The target is an anti-sigma factor antagonist from Alphaproteobacteria.

Target sequence: MPAMRRQIDVQTEQRHGYTVIRPRGEIDLHVSNDLRHALLKAVNAGAHVIVDMAGVNYIDSSGIASLIEAFQRARTRDQRFRLAAVPDSAMRVMRIAQLDRVFWIYDTVAAAAGEDA

Starting minibinder: PETIKELARMLFELFKKRGANSKKFIESLRYALNNDEDNDDAFYAYLATEYAQSLEDGDGGGDDDDDDDLDREIERLIEKFVDLLVEERERA

Structure prediction before any mutation:
Amino acid sequence: MPAMRRQIDVQTEQRHGYTVIRPRGEIDLHVSNDLRHALLKAVNAGAHVIVDMAGVNYIDSSGIASLIEAFQRARTRDQRFRLAAVPDSAMRVMRIAQLDRVFWIYDTVAAAAGEDA
Amino acid sequence: PETIKELARMLFELFKKRGANSKKFIESLRYALNNDEDNDDAFYAYLATEYAQSLEDGDGGGDDDDDDDLDREIERLIEKFVDLLVEERERA
């Protein structure tokens, strides 16, 4: 298979009233539209969404913008859109951009789903 | 009070003045133009993230006192725009 196109590996799981979307690997301009479409598909289907970022090694500005677009789509539909396990490198960038004030960010999927006892 | 479009335009002009890499600048324009709808929030987040990334990479071009002033103004606009996003979130 040609290695010229990277694909985003996205796993989907239902959990406690949420669709959990698990992208894996590096998210950059070459794959950010694929992430965008996967997120919007879940939101357009009416799901409350948790994006589990534990498998994300790197995310650039195009990936962050895709998250914002899906967040805004969910907001206009009264659907919850939450981030879990955001890597430290992305958190540093998001804090400078103050996007930590915009997103609901949790350490774990369980916390994002409200499963803390 | 500025609209989200006005804040996005102001941030774009300040980011341009800061000496953003021309390839990254062209890519941000292409990202913005790919949205036929008025998706200023995503465009703004893209620009704010590019600014934040430039600070992390240490390539902000910044050995000039004017760059410190630009950075302060950029950060002020980021705060105003995020305040608007938070207000919109809470209205829903």

All structures and binding outcomes here are computed predictions, not laboratory measurements.

The first step changes the binder's glutamate 79 to glutamine, which is predicted to reduce affinity. Glu79, on helix 4, lies against the target's Gln98. Glutamine keeps the shape but drops the charge, and the complex can no longer be modelled with confidence, so there are no new contacts to interpret. The starting sequence remains the working design.

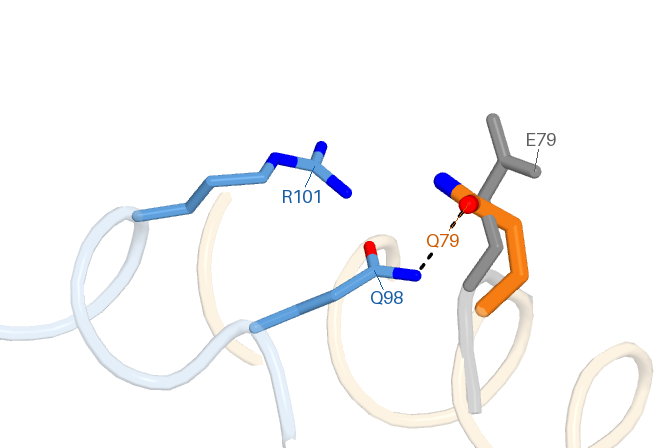
Glutamate 79 to glutamine near the target's Gln98 and Arg101, with the old side chain gray, the new one orange and target residues blue. Dashes in these pictures mark polar contacts in a single prediction; the text counts only contacts that most of the models share.

The variant combining serine 28 to arginine with tyrosine 46 to phenylalanine is predicted to bind more strongly than the working design. On helix 2, Ser28 has no consistent partner, whereas arginine reaches the target's Leu29. On helix 3, Tyr46 covers the target's Ser61, Ser62 and Ala65, while phenylalanine keeps only Ser61. The binder's Tyr31 also gains a hydrogen bond to the target's Asn33. This step cannot divide the credit between the changes, and both are carried forward.

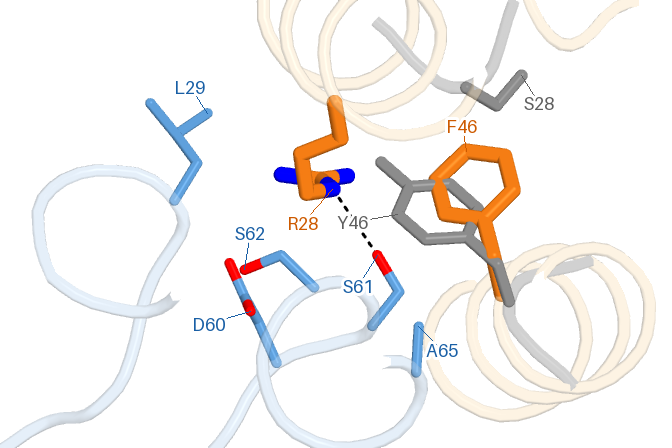
Serine 28 to arginine and tyrosine 46 to phenylalanine, with the target's Leu29, Asp60, Ser61, Ser62 and Ala65.

Carrying glutamate 79 to serine, the binder is expected to attach less firmly. Both side chains only graze the target's Gln98 and Arg101, though the binder's Tyr31 loses its hydrogen bond. Since glutamine and serine both remove the negative charge, I suspect Glu79 contributes a longer-range attraction to Arg101. The glutamate stays.

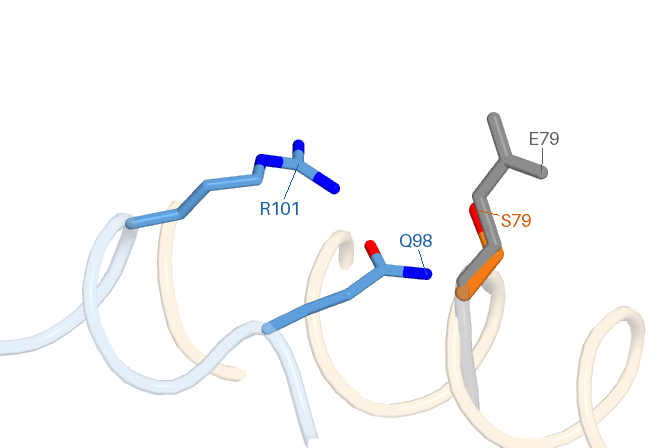
Glutamate 79 to serine, beside the target's Gln98 and Arg101.

For glutamine 53 to glutamate, the takeaway is that predicted binding deteriorates. Gln53, on helix 3, brushes the target's Tyr58, Ile59 and Val93, and glutamate settles more closely against Val93. A carboxylate is costly to strip of water, and a valine offers it no compensation, which may explain why closer contact does not help. We keep Gln53.

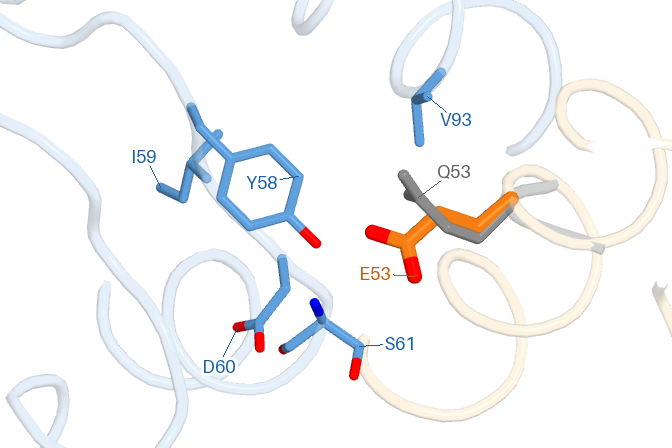
Glutamine 53 to glutamate, with the target's Tyr58, Ile59, Asp60, Ser61 and Val93.

When you change alanine 48 to tyrosine, predicted affinity falls sharply. Ala48 sits on helix 3 directly against the target's Ala97, and with tyrosine there is no reliable model of the complex. Two facing alanines allow a very close approach, so the likely trouble is lack of room for the ring. The change is dropped.

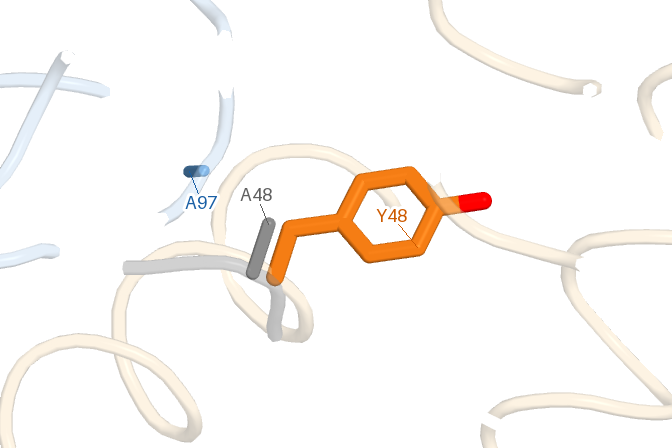
Alanine 48 to tyrosine, opposite the target's Ala97.

Changing threonine 49 to serine is predicted to lower affinity. Either residue on helix 3 touches the target's Ser61 and Ile64, but the surroundings shift. The binder's Tyr31 trades the target's Asn33 for Leu29 and a hydrogen bond to Ser66, and the binder's Ala42 leaves the target's Ala65. Threonine's extra methyl group may help seat the helix, and Thr49 is retained.

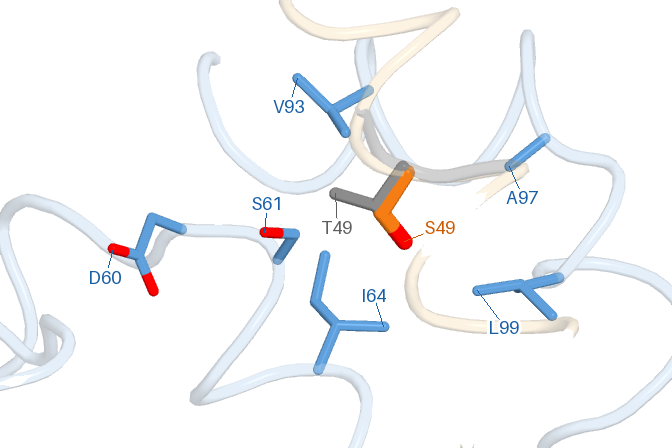
Threonine 49 to serine, among the target's Asp60, Ser61, Ile64, Val93, Ala97 and Leu99.

The arginine 89 to lysine variant is expected to bind more weakly than the working design. From helix 4, Arg89 lies against the target's Phe71, Arg75 and Trp104 and hydrogen-bonds to the backbone of Arg101 and Val102. Lysine keeps to Val102 and Trp104 but gives up the rest, and the binder's Tyr31 loses its bond to the target's Asn33. The charge is unchanged, so the broad, flat guanidinium group with its multiple donors seems to be what matters. Arg89 stays.

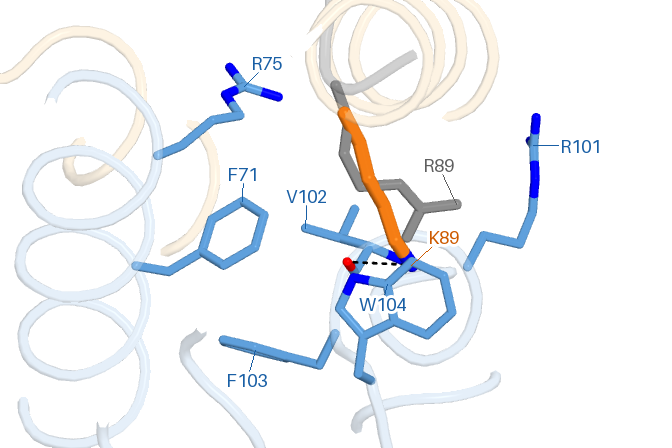
Arginine 89 to lysine, with the target's Phe71, Arg75, Arg101, Val102, Phe103 and Trp104.

With alanine 48 changed to valine, the binder should attach less firmly, by the prediction. Valine still meets the target's Ala97. Elsewhere the binder's Arg28 gains a salt bridge to the target's Asp60, while its Tyr31 loses the target's Ser62. Together with the tyrosine result, this suggests a tight spot where added bulk nudges the binder out of place. We keep alanine.

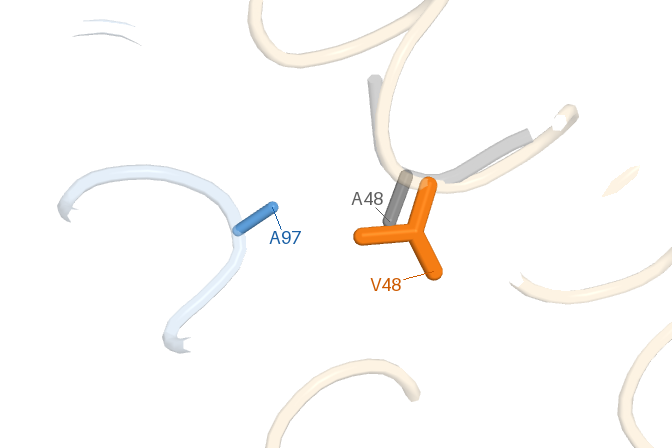
Alanine 48 to valine, facing the target's Ala97.

Take alanine 45 to valine together with isoleucine 78 to valine, and predicted binding deteriorates badly. Ala45 on helix 3 rests against the target's Ile68, and Ile78 on helix 4 against its Ala97 and Gln98. The variant yields no trustworthy arrangement of the two proteins. Crowding at 45 or lost hydrophobic surface at 78 could be responsible, and neither change is kept.

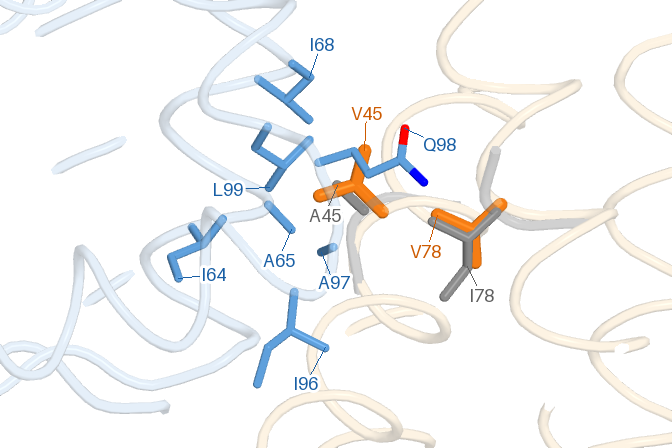
Alanine 45 to valine and isoleucine 78 to valine, with target residues including Ile68, Ala97 and Gln98.

When you turn phenylalanine 46 back to tyrosine, computed affinity falls. Both rings touch the target's Ser61. With tyrosine, the binder's Thr49 and Gln53 pick up the target's Val93, and its Asp36 moves away from the target's Glu69, none of which explains a loss. The reversal does isolate position 46, showing that phenylalanine is favored alongside Arg28, so it stays.

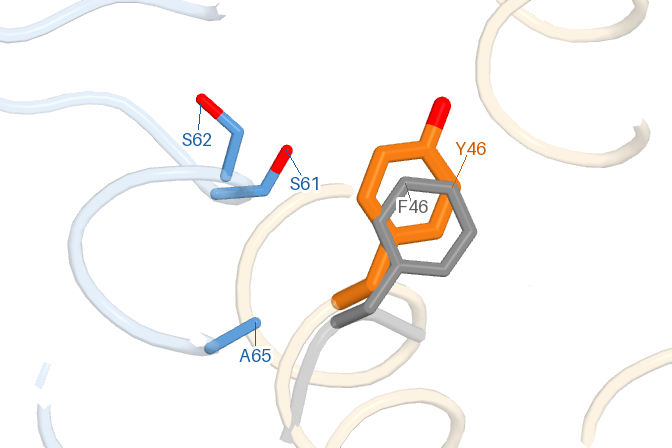
Phenylalanine 46 to tyrosine, near the target's Ser61, Ser62 and Ala65.

Incorporating aspartate 36 to tyrosine is predicted to boost affinity. Asp36, in a binder loop, sits close to the like charge of the target's Glu69. Tyrosine removes that repulsion and lies against the target's Ala65, and both effects plausibly help. The binder's Arg28, Tyr31 and Phe46 gain the target's Asp60, Leu29 and Ser62, respectively, the first as a salt bridge. Tyr31 loses its bond to the target's Asn33, and the binder's Ala42 slips off Ala65. Tyr36 joins the working design.

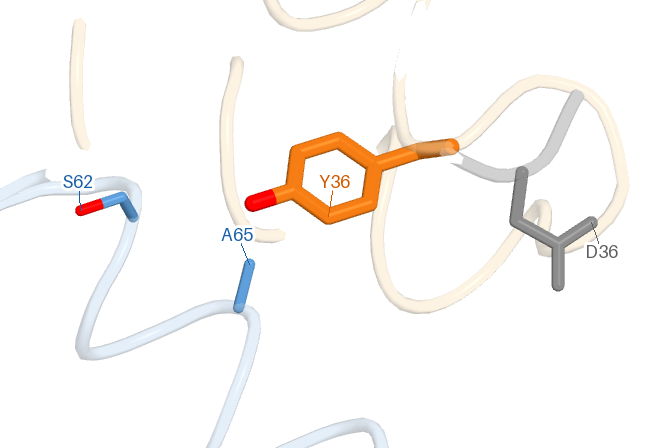
Aspartate 36 to tyrosine by the target's Ser62 and Ala65, with the old binder superposed on the new pose.

The variant pairing alanine 45 to tyrosine with phenylalanine 46 to histidine is predicted to bind far more weakly. Tyr45 extends beyond the target's Ile68 to Leu99 and Val102, while His46 abandons Ser61 and Ser62 for Ala65. The binder's Glu56 also gains contact with the target's Arg92 and Val93. Both pairs that enlarge Ala45 fare very poorly, which hints at crowding, but neither isolates it, and losing Phe46 could matter as much. Both changes are discarded.

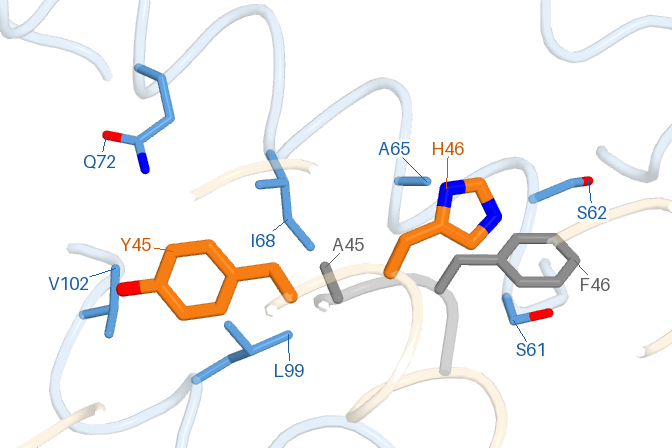
Alanine 45 to tyrosine and phenylalanine 46 to histidine, with target residues including Ser61, Ser62, Ala65, Ile68, Leu99 and Val102.

Carrying valine 86 to alanine, the binder is expected to hold the target less firmly. Val86, on helix 4, leans on the target's Arg101, which alanine hardly reaches. Other contacts reshuffle, with the binder's Asn39 gaining a hydrogen bond to the target's Gln72 and its Tyr51 losing the target's Ile96. An arginine's stem is hydrophobic, and valine probably covers it better. Val86 remains.

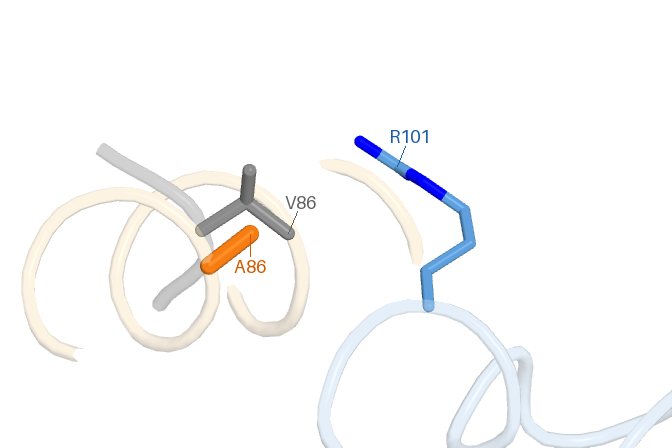
Valine 86 to alanine, next to the target's Arg101.

For valine 86 to glutamine, the prediction is that binding deteriorates. Glutamine keeps the contact with the target's Arg101 and adds hydrogen bonds to its side chain and backbone, while the binder's Ala42 gains the target's Glu69. Such bonds may merely replace those made with water. Taken with the alanine result, this points to a compact hydrophobic group with enough reach, so valine is kept.

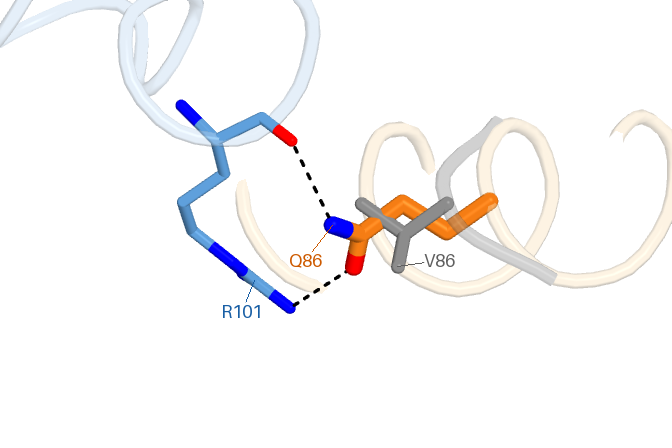
Valine 86 to glutamine, alongside the target's Arg101.

When you change aspartate 41 to glutamine, predicted affinity rises. Asp41, on helix 3, touches and hydrogen-bonds to the target's Gln72. Glutamine keeps the contact, and the binder's Asn39 now supplies a hydrogen bond to Gln72 instead. My reading is that a neutral residue is cheaper to bury here, and may sit more comfortably near a helix carrying the target's Glu69. Gln41 is carried forward.

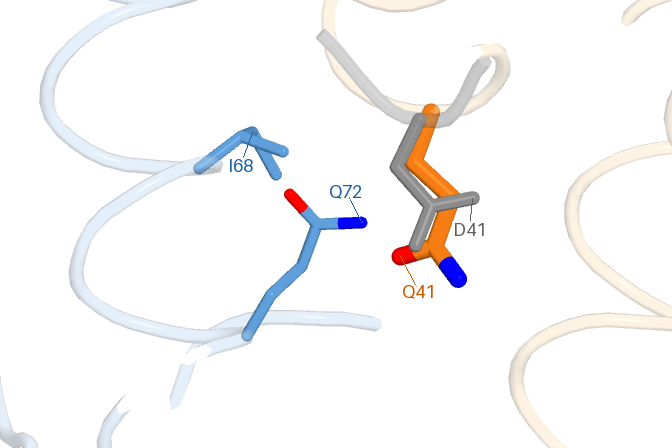
Aspartate 41 to glutamine, with the target's Ile68 and Gln72.

Introducing alanine 42 to lysine is predicted to cut affinity steeply. Ala42, on helix 3, only skims the target's Ala65 and Ile68. Lysine presses against Ala65 and forms a salt bridge with Glu69, but also approaches the target's positively charged Arg36. The binder's Glu27 gains the target's Leu29, while its Arg28, Phe46 and Gln53 lose the target's Asp60, Ser62 and Val93, respectively. Repulsion and bulk apparently outweigh the new salt bridge, and Ala42 stays.

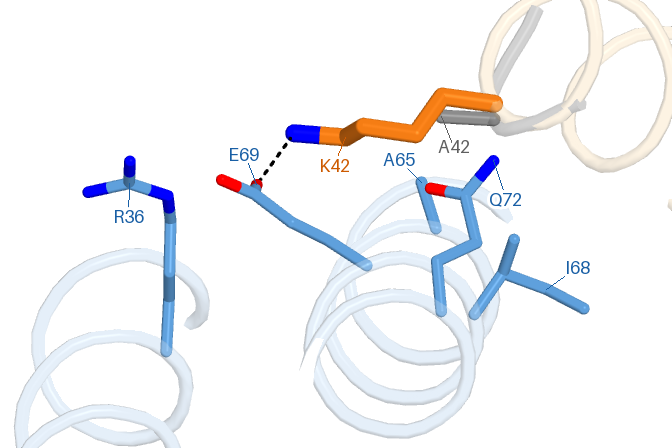
Alanine 42 to lysine, among the target's Arg36, Ala65, Ile68, Glu69 and Gln72.

The leucine 85 to methionine variant is expected to bind more strongly than the working design. By now Leu85, on helix 4, makes only glancing contact with the target's Val102. Methionine sits properly against it, and the binder's Arg89 regains the target's Phe71. The longer, unbranched side chain probably closes a hydrophobic gap that leucine leaves open. Met85 enters the working design.

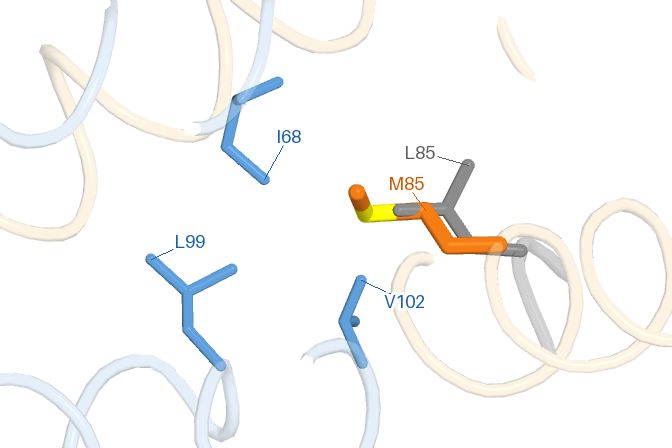
Leucine 85 to methionine, near the target's Ile68, Leu99 and Val102.

Carrying threonine 49 to alanine and glutamine 53 to glutamate, the binder is predicted to attach less firmly. Thr49 now spans the target's Ser61 and Val93, and alanine keeps only Ser61. Glu53 again closes on Val93, and the binder's Leu55 gains the target's Ile96. Shrinking residue 49 and charging residue 53 were each unfavorable earlier, so both may contribute. Neither is adopted.

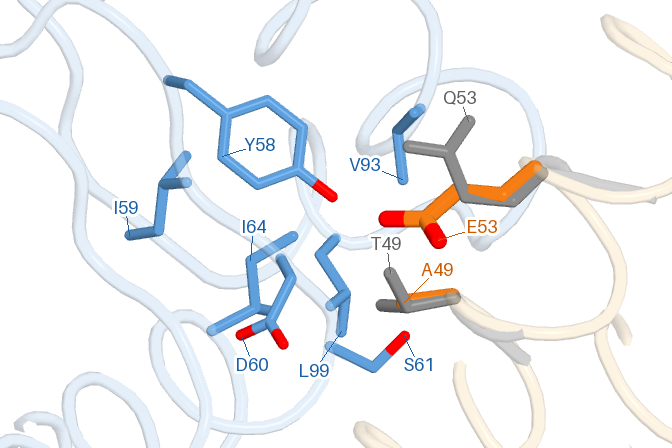
Threonine 49 to alanine and glutamine 53 to glutamate, with target residues including Ser61, Ile64 and Val93.

The best design overall carries serine 28 to arginine, aspartate 36 to tyrosine, aspartate 41 to glutamine, tyrosine 46 to phenylalanine and leucine 85 to methionine. It is predicted to bind far better than the start, with a confidently modelled interface.

Final sequence: PETIKELARMLFELFKKRGANSKKFIERLRYALNNYEDNDQAFYAFLATEYAQSLEDGDGGGDDDDDDDLDREIERLIEKFVDLMVEERERA

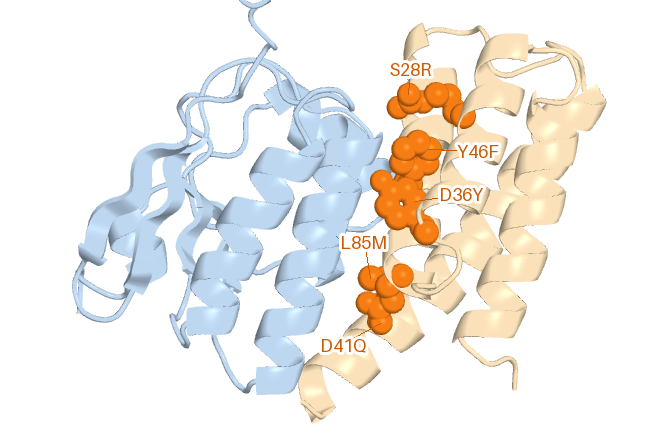
The final complex, with the target pale blue, the binder pale orange and side chains that differ from the start as orange spheres.

Against this target, the predictions favor a closely fitting helix 3. That means alanines at binder positions 42, 45 and 48, facing the target's Glu69, Ile68 and Ala97, with the clearest evidence at 42 and 48. They favor Phe46 and Thr49 over the target's Ser61, which in the final model also hydrogen-bonds to the binder's Glu50 and Arg28. That arginine pairs with the target's Asp60, although it was never tested alone. Neutral side chains do better than acidic ones at binder positions 36, 41 and 53.

On helix 4, the predictions favor hydrophobic Met85 and Val86 against the target's Val102 and Arg101, a glutamate at 79, and Arg89 reaching the target's Phe71, Trp104 and nearby backbone. The binder's Ile78 and the salt bridge from its Asp83 to the target's Arg101 complete that face. They disfavor bulk at the small positions, trimming Thr49 or Val86, and a positive charge near the target's Arg36, even when the change brings a new salt bridge or extra contact.